Q: An aspartate on a helix of the target, prefoldin subunit 2 from Pucciniales, forms a modelled salt bridge with a nanobody. What surrounds it?

The target is: MATPRPSNQELVQTVRSLREEIRTLDAKASQLDRDLEEYGVVMDTLKKAEPDRKCFRLVGGVLVGRTVKEILPGLEQQRSNIDEVLKSLASHYQKKSVELQEYQQKWNIKITTAPS

The starting binder is: QVQLVESGGGSVQAGGSLRLSCVASGDTSSISTMGWFRQAPGKEREGVAALRTAAGIVYYADSVKGRFTVSLDNAKNTVYLQMNSLKPEDTALYYCAARLYYRSSSDPYSDFDYWGQGTQVTVSA

Predicted complex (target, then binder):
């Protein structure tokens, strides 16, 4: 080691900061995963309906009527967009997890998880 | 490749406590979640607890919340399940499991890649 060991307070703060970033990524991913489930349910319902059946959706705060066949491609595109964001969040989560692990190994930091 | 070995099972009277251990070996740096599962005779395996190792977040099944506690000793690559206030309903074969790499999922008990052989816990009335 070329550098001196940080103080215990400094070590705790750094671990806490990295964990908070990781927890934020986990929370964002969990919310988007719930959104994907909702899109799935809505799209499954619409696929069973007649293609020319009218549905209403909000576009910039205005309620607009469209047929099922007009709506489905946009919903699929939005679901695909969310899936891409989830892949990015998973990548960032993994990168930060490695960073935390390397920090803990470098300074011989024990991890104890809080009780339920 | 990850290997998981459970220990600490046994027999105890209702109201007692046991502490299970799970030692992980092999390529443990890729583990994103450690889980505890249990299977009673004639029932489906169920999730008991899951620990997001990097975030330090623990999820508990409602049936065990407040009685069971998960902890991790990273230096020993060992996850523990402290089981207090045991009930006969807790009688089961307890498994340790590991999930590699983070995947977005709302279900903390899904997609586990590696499993231990299990350790028996028996709680008598």
């Amino acid at each position: 080691m070329a550098t001196p060991r940080p103080s215990n307070q400094e070590l705790v703060q750094t671990v806490r900061s990295l964990r908070e970033e990781i927890r934020t990524l986990d929370a964002k991913a969990s919310q988007l995963d719930r959104d994907l489930e909702e899109y799935g349910v809505v799209m499954d319902t619409l696929k069973k309906a007649e293609p020319d059946r009218k549905c209403f959706r909000l576009v910039g705060g205005v309620l607009v009527g469209r047929t099922v066949k007009e709506i489905l491609p946009g919903l699929e595109q939005q679901r695909s967009n969310i899936d891409e964001v989830l892949k990015s969040l998973a990548s960032h989560y993994q990168k930060k997890s490695v960073e935390l692990q390397e920090y803990q190994q470098k300074w011989n930091i024990k991890i104890t998880t809080a009780p339920s | 490749q990850v290997q998981l070995v459970e220990s600490g099972g046994g027999s105890v009277q209702a109201g007692g406590s046991l502490r299970l251990s799970c030692v992980a070996s092999g390529d443990t740096s890729s583990i994103s979640t450690m889980g505890w599962f249990r299977q009673a005779p004639g029932k489906e395996r169920e999730g008991v607890a899951a620990l997001r190792t990097a975030a330090g977040i623990v999820y508990y099944a409602d049936s065990v919340k407040g009685r069971f506690t998960v902890s991790l000793d990273n230096a020993k690559n060992t996850v523990y399940l402290q089981m207090n206030s045991l009930k006969p309903e807790d009688t089961a074969l307890y498994y340790c499991a590991a999930r590699l790499y983070y995947r977005s999922s709302s279900d903390p008990y899904s997609d586990f890649d590696y499993w231990g052989q299990g350790t028996q816990v028996t709680v008598s009335a």

A: With each chain numbered sequentially, that is target D26, paired with binder R52. The binder's CDR2 and CDR3 lie against the target's helices, while its framework meets the C-terminal tail. All structures and binding effects here are computed, not measured. Each trial mutates the parent sequence, the best design so far.

Q: What does S29L do in the binder's CDR1?

A: It is predicted to be tolerated, with no real gain. Serine only grazes target Q101, and the larger leucine rests against it, but the parent sequence stays.

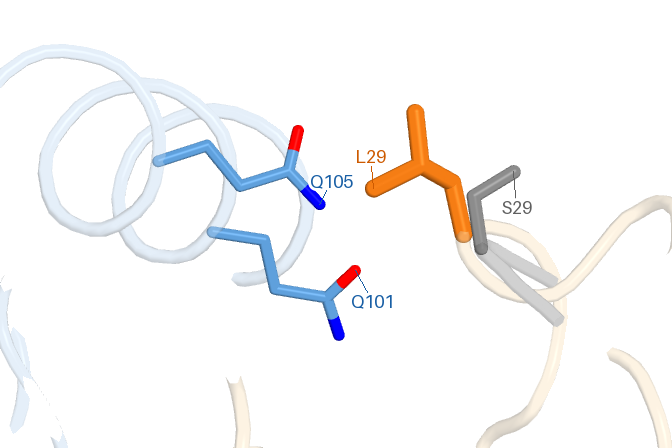
Binder S29L near target Q101 and Q105, with the old side chain gray, the new one orange and target residues blue. Each close-up shows one of several predicted models, with close polar atoms joined by dashes; only those that persist from model to model count as bonds in the text.

Q: And S29D+Y102N?

A: Predicted affinity decreases sharply, and no reliable pose emerges. In CDR3, Y102 hydrogen-bonds to target D26 and lies against target A29, A90 and Y93. Asparagine probably cannot cover that surface, though the new CDR1 charge may also matter.

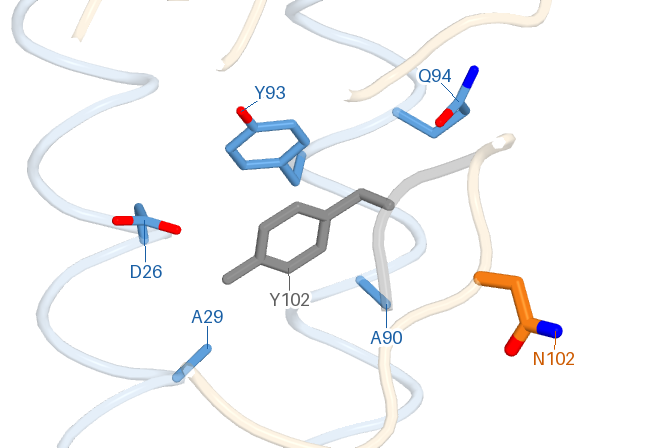
Y102N laid onto the parent's pose, with target D26, A29, A90 and Y93.

Q: What about L51Q+I57V in CDR2?

A: The variant is predicted to bind far more weakly and cannot be placed with confidence. In the parent sequence, L51 brushes target T113 and I57 leans on target R23. Both mutations remove hydrophobic surface, and either could be responsible.

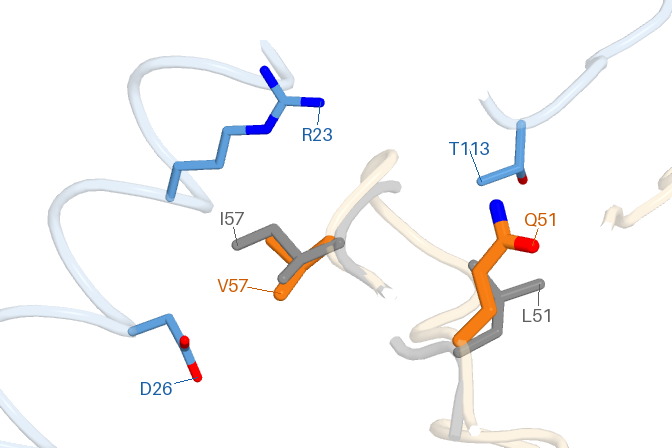
I57V and L51Q laid onto the parent's pose, with target R23, D26 and T113.

Q: How does S29Q fare?

A: Predicted affinity is essentially unchanged. Glutamine is longer than serine yet only skims target Q101 and Q105, and it is not kept.

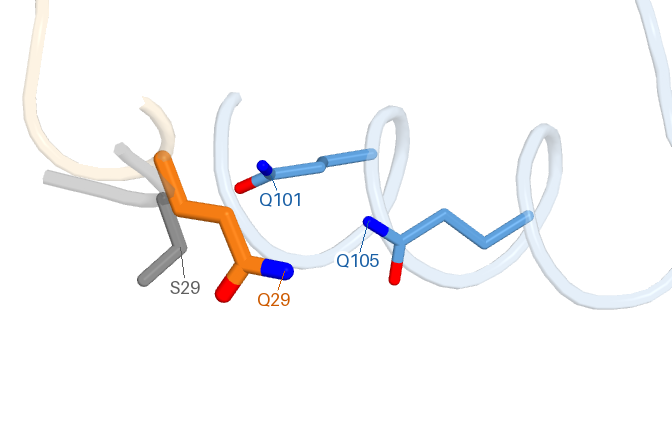
S29Q beside target Q101 and Q105.

Q: And S29L+S105R?

A: Predicted affinity increases, making this the parent sequence. L29 rests on target Q101. In CDR3, R105 just reaches target D33, as serine did. Since S29L alone is neutral, arginine seems to supply the gain, alone or with leucine. Its charge may complement the aspartate, but the contacts show no clear cause.

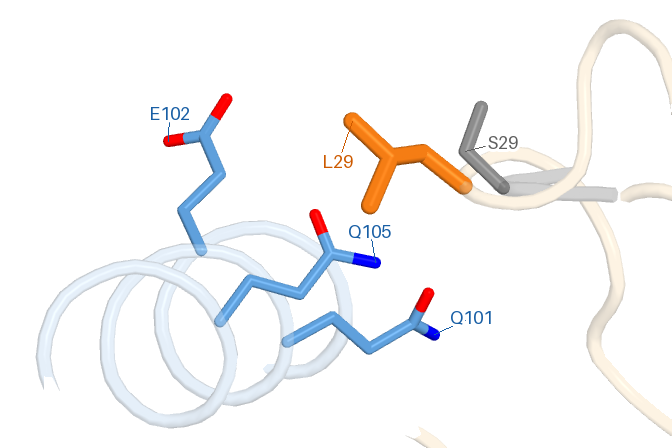
S29L with target Q101, E102 and Q105.

Q: What does S104Q do in CDR3?

A: It is computed to be neutral and is not kept. Glutamine still meets target A29 but gives up serine's hydrogen bonds to the backbone of target A29 and S30, so those bonds appear dispensable.

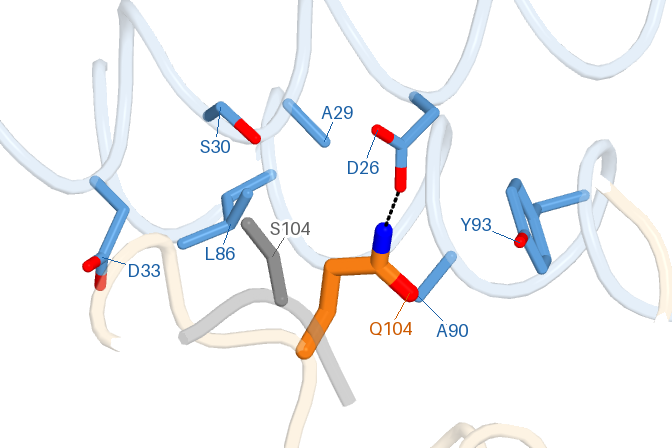
S104Q among target D26, A29, S30 and Y93.

Q: What about G56L in CDR2?

A: This variant is predicted to bind more tightly and becomes the parent sequence. Glycine's main-chain hydrogen bond with target A114 gives way to leucine packing against target R19 and P115. The added side chain plausibly fills space between helix and tail, where arginine's stem and proline's ring offer nonpolar surface.

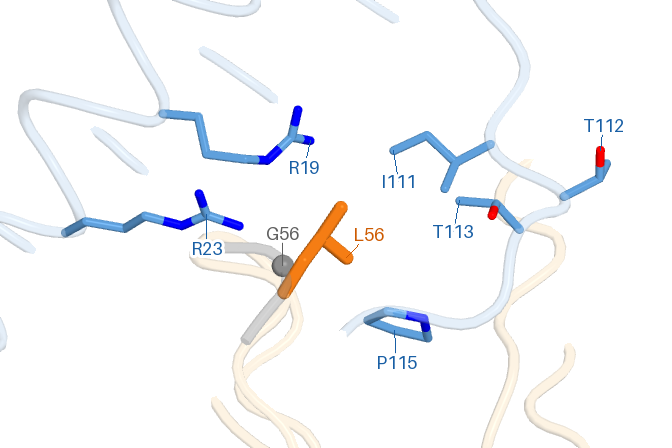
G56L with target R19, R23, I111 and P115.

Q: And A54G+Y102V?

A: The pair is predicted to be very damaging, leaving no dependable pose. In CDR2, A54 nestles against target I22 and S97, and glycine removes its methyl group. Valine lacks Y102's ring and the hydroxyl that can bond to target D26. The two losses cannot be separated.

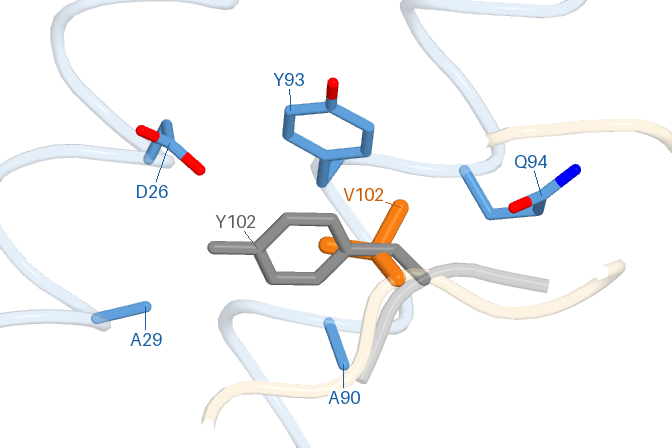
Y102V laid onto the parent's pose, with target D26, A29, A90 and Y93.

Q: What happens with L56G+R105I?

A: Predicted affinity is far lower, and the pose is uncertain. Glycine cannot supply leucine's packing against target R19 and P115, but earlier designs dock with glycine there. That points to I105, perhaps because a branched hydrophobic residue suits the area near target D33 less well than serine or arginine.

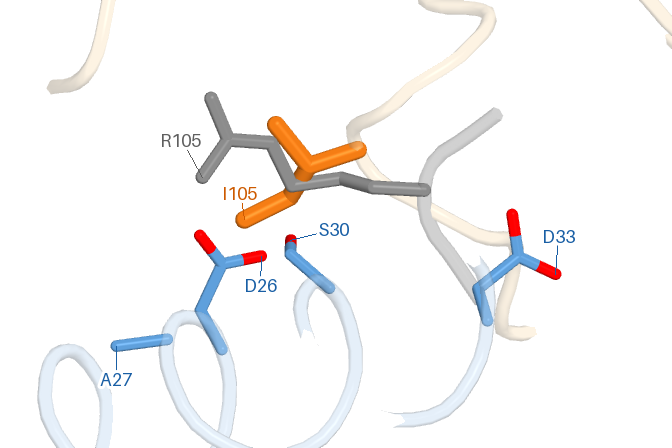
R105I laid onto the parent's pose, with target D26, S30 and D33.

Q: How about R103I+S104Y in CDR3?

A: It is computed to be favorable, and both mutations join the parent sequence. Serine makes only glancing contact, whereas Y104 spreads across target D26, A29, S30, D33 and Y93, hydrogen-bonding to D26 and the backbone of D26 and S30. Binder Y102 lets go of target D26, while binder Y101 gains target Y93, S97 and Q101. Position 103 has no stable contact before or after, so the new ring is the likelier cause, though isoleucine could help shape the loop.

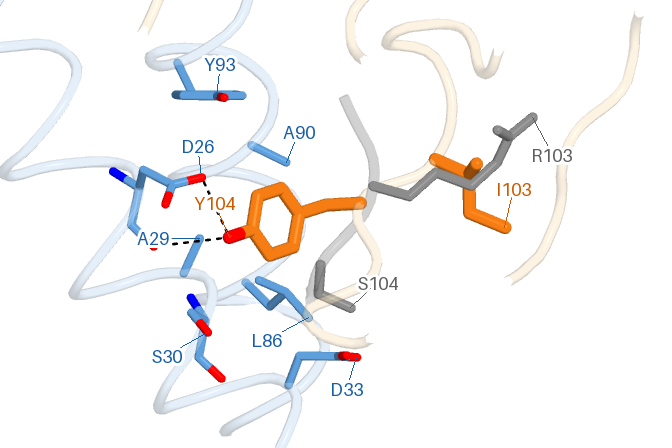
S104Y and R103I with target D26, A29, S30, D33 and Y93.

Q: And L29T+Y104K?

A: Predicted affinity decreases greatly. Threonine only skims target Q101, where leucine packs, and lysine replaces tyrosine's broad contact with a faint touch on target D33. Binder Y102 returns to target D26, but binder Y101 loses target Y93 and S97. Lost packing at either mutated position could explain this.

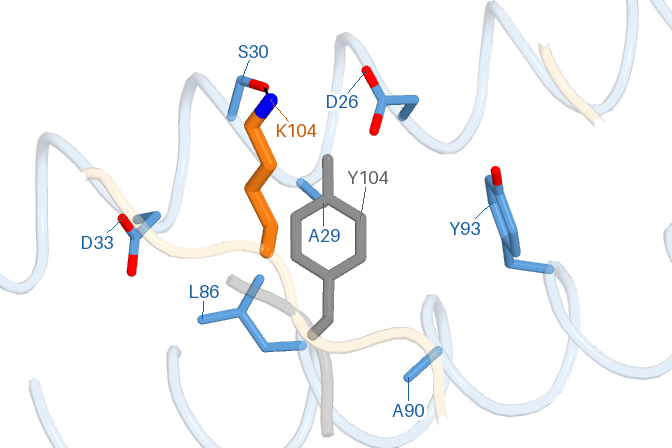
Y104K with target D26, S30, D33 and Y93.

Q: What does L51Y+S106E do?

A: It is computed to be strongly unfavorable, with no trustworthy pose. In CDR3, S106 sits against target S30 and hydrogen-bonds to target D33, so glutamate would probably put like charges together. Tyrosine's bulk at binder position 51, near target T113, may also contribute.

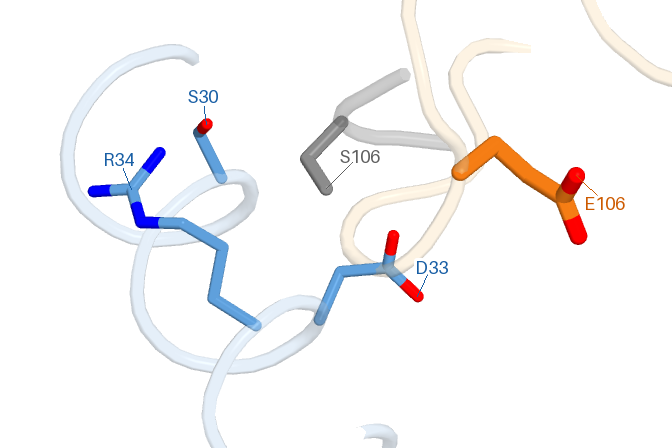
S106E laid onto the parent's pose, with target S30, D33 and R34.

Q: And Y101W+S106N?

A: The variant is predicted to bind more weakly. Tryptophan keeps the packing against target Y93, Q94 and S97 but loses the hydrogen bond to target Q101. Asparagine retains target D33 and adds bonds to target S30, while binder Y104 loses its bond to that serine's backbone. The new bonds apparently do not offset the losses.

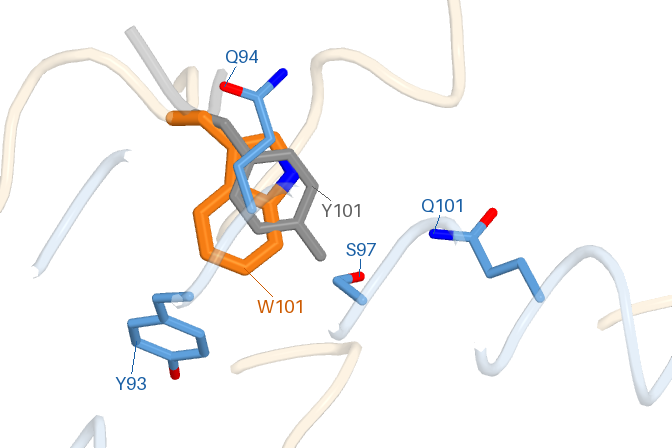
Y101W against target Y93, Q94, S97 and Q101.

Q: What about L29T+L51F?

A: Predicted affinity is much lower. Threonine again loosens the contact with target Q101. Phenylalanine reaches target P115, and the tail contacts rearrange, with binder L56 and L72 trading target I111 for T113. Either change could account for the drop.

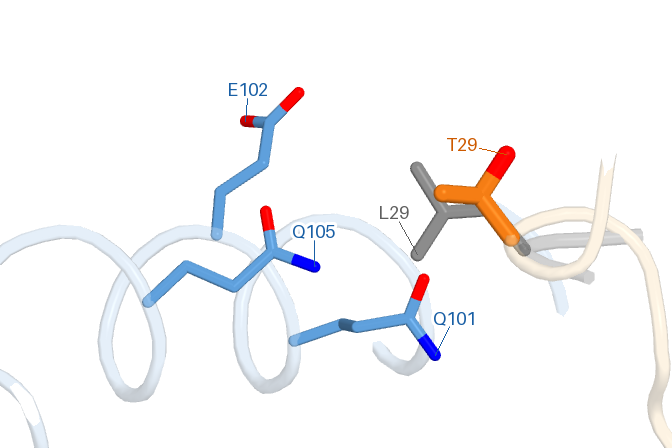
L29T with target Q101, E102 and Q105.

Q: How does D107H fare in CDR3?

A: Predicted affinity stays about level, so the parent sequence stands. Both side chains merely graze target D33. Binder Y101 loses its hydrogen bond to target Q101, suggesting that this bond alone is not decisive.

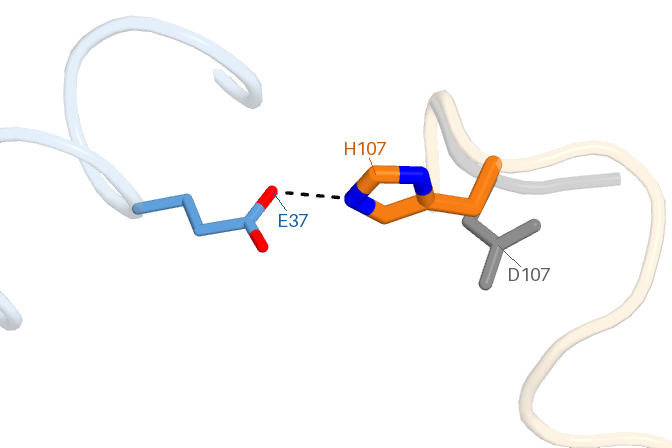
D107H with target E37.

Q: Which design is best overall?

A: The one carrying S29L+G56L+R103I+S104Y+S105R. It is predicted to bind far more tightly than the start, with a confidently modelled interface.

Its sequence is: QVQLVESGGGSVQAGGSLRLSCVASGDTLSISTMGWFRQAPGKEREGVAALRTAALIVYYADSVKGRFTVSLDNAKNTVYLQMNSLKPEDTALYYCAARLYYIYRSDPYSDFDYWGQGTQVTVSA

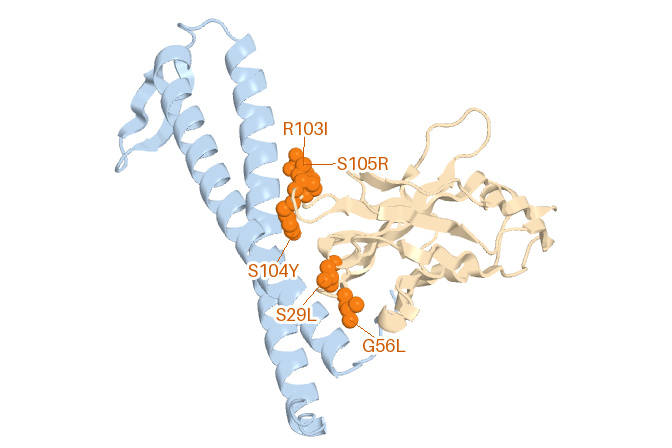
The final complex, with the target pale blue, the binder pale orange and side chains that differ from the start as orange spheres.

Q: What does this target want from a binder?

A: The predictions favor CDR3 tyrosines against the helices, with Y104 spanning target D26, D33 and Y93, and Y101 on target Y93 to S97. Small, polar S106 bonds to target D33, and arginine is preferred at binder position 105. In CDR2, R52 pairs with target D26, compact A54 fits against target I22, and hydrophobic L56 bridges target R19 and I111. Binder L29 covers target Q101, while framework Y60, T69, L72 and N74 hold the tail.

The predictions disfavor replacing binder L51 or Y102, even though neither is a main contact in the final complex. They also count against threonine at binder position 29, lysine at 104, isoleucine at 105 and glutamate at 106. These warnings all come from paired mutations, so individual blame remains an inference.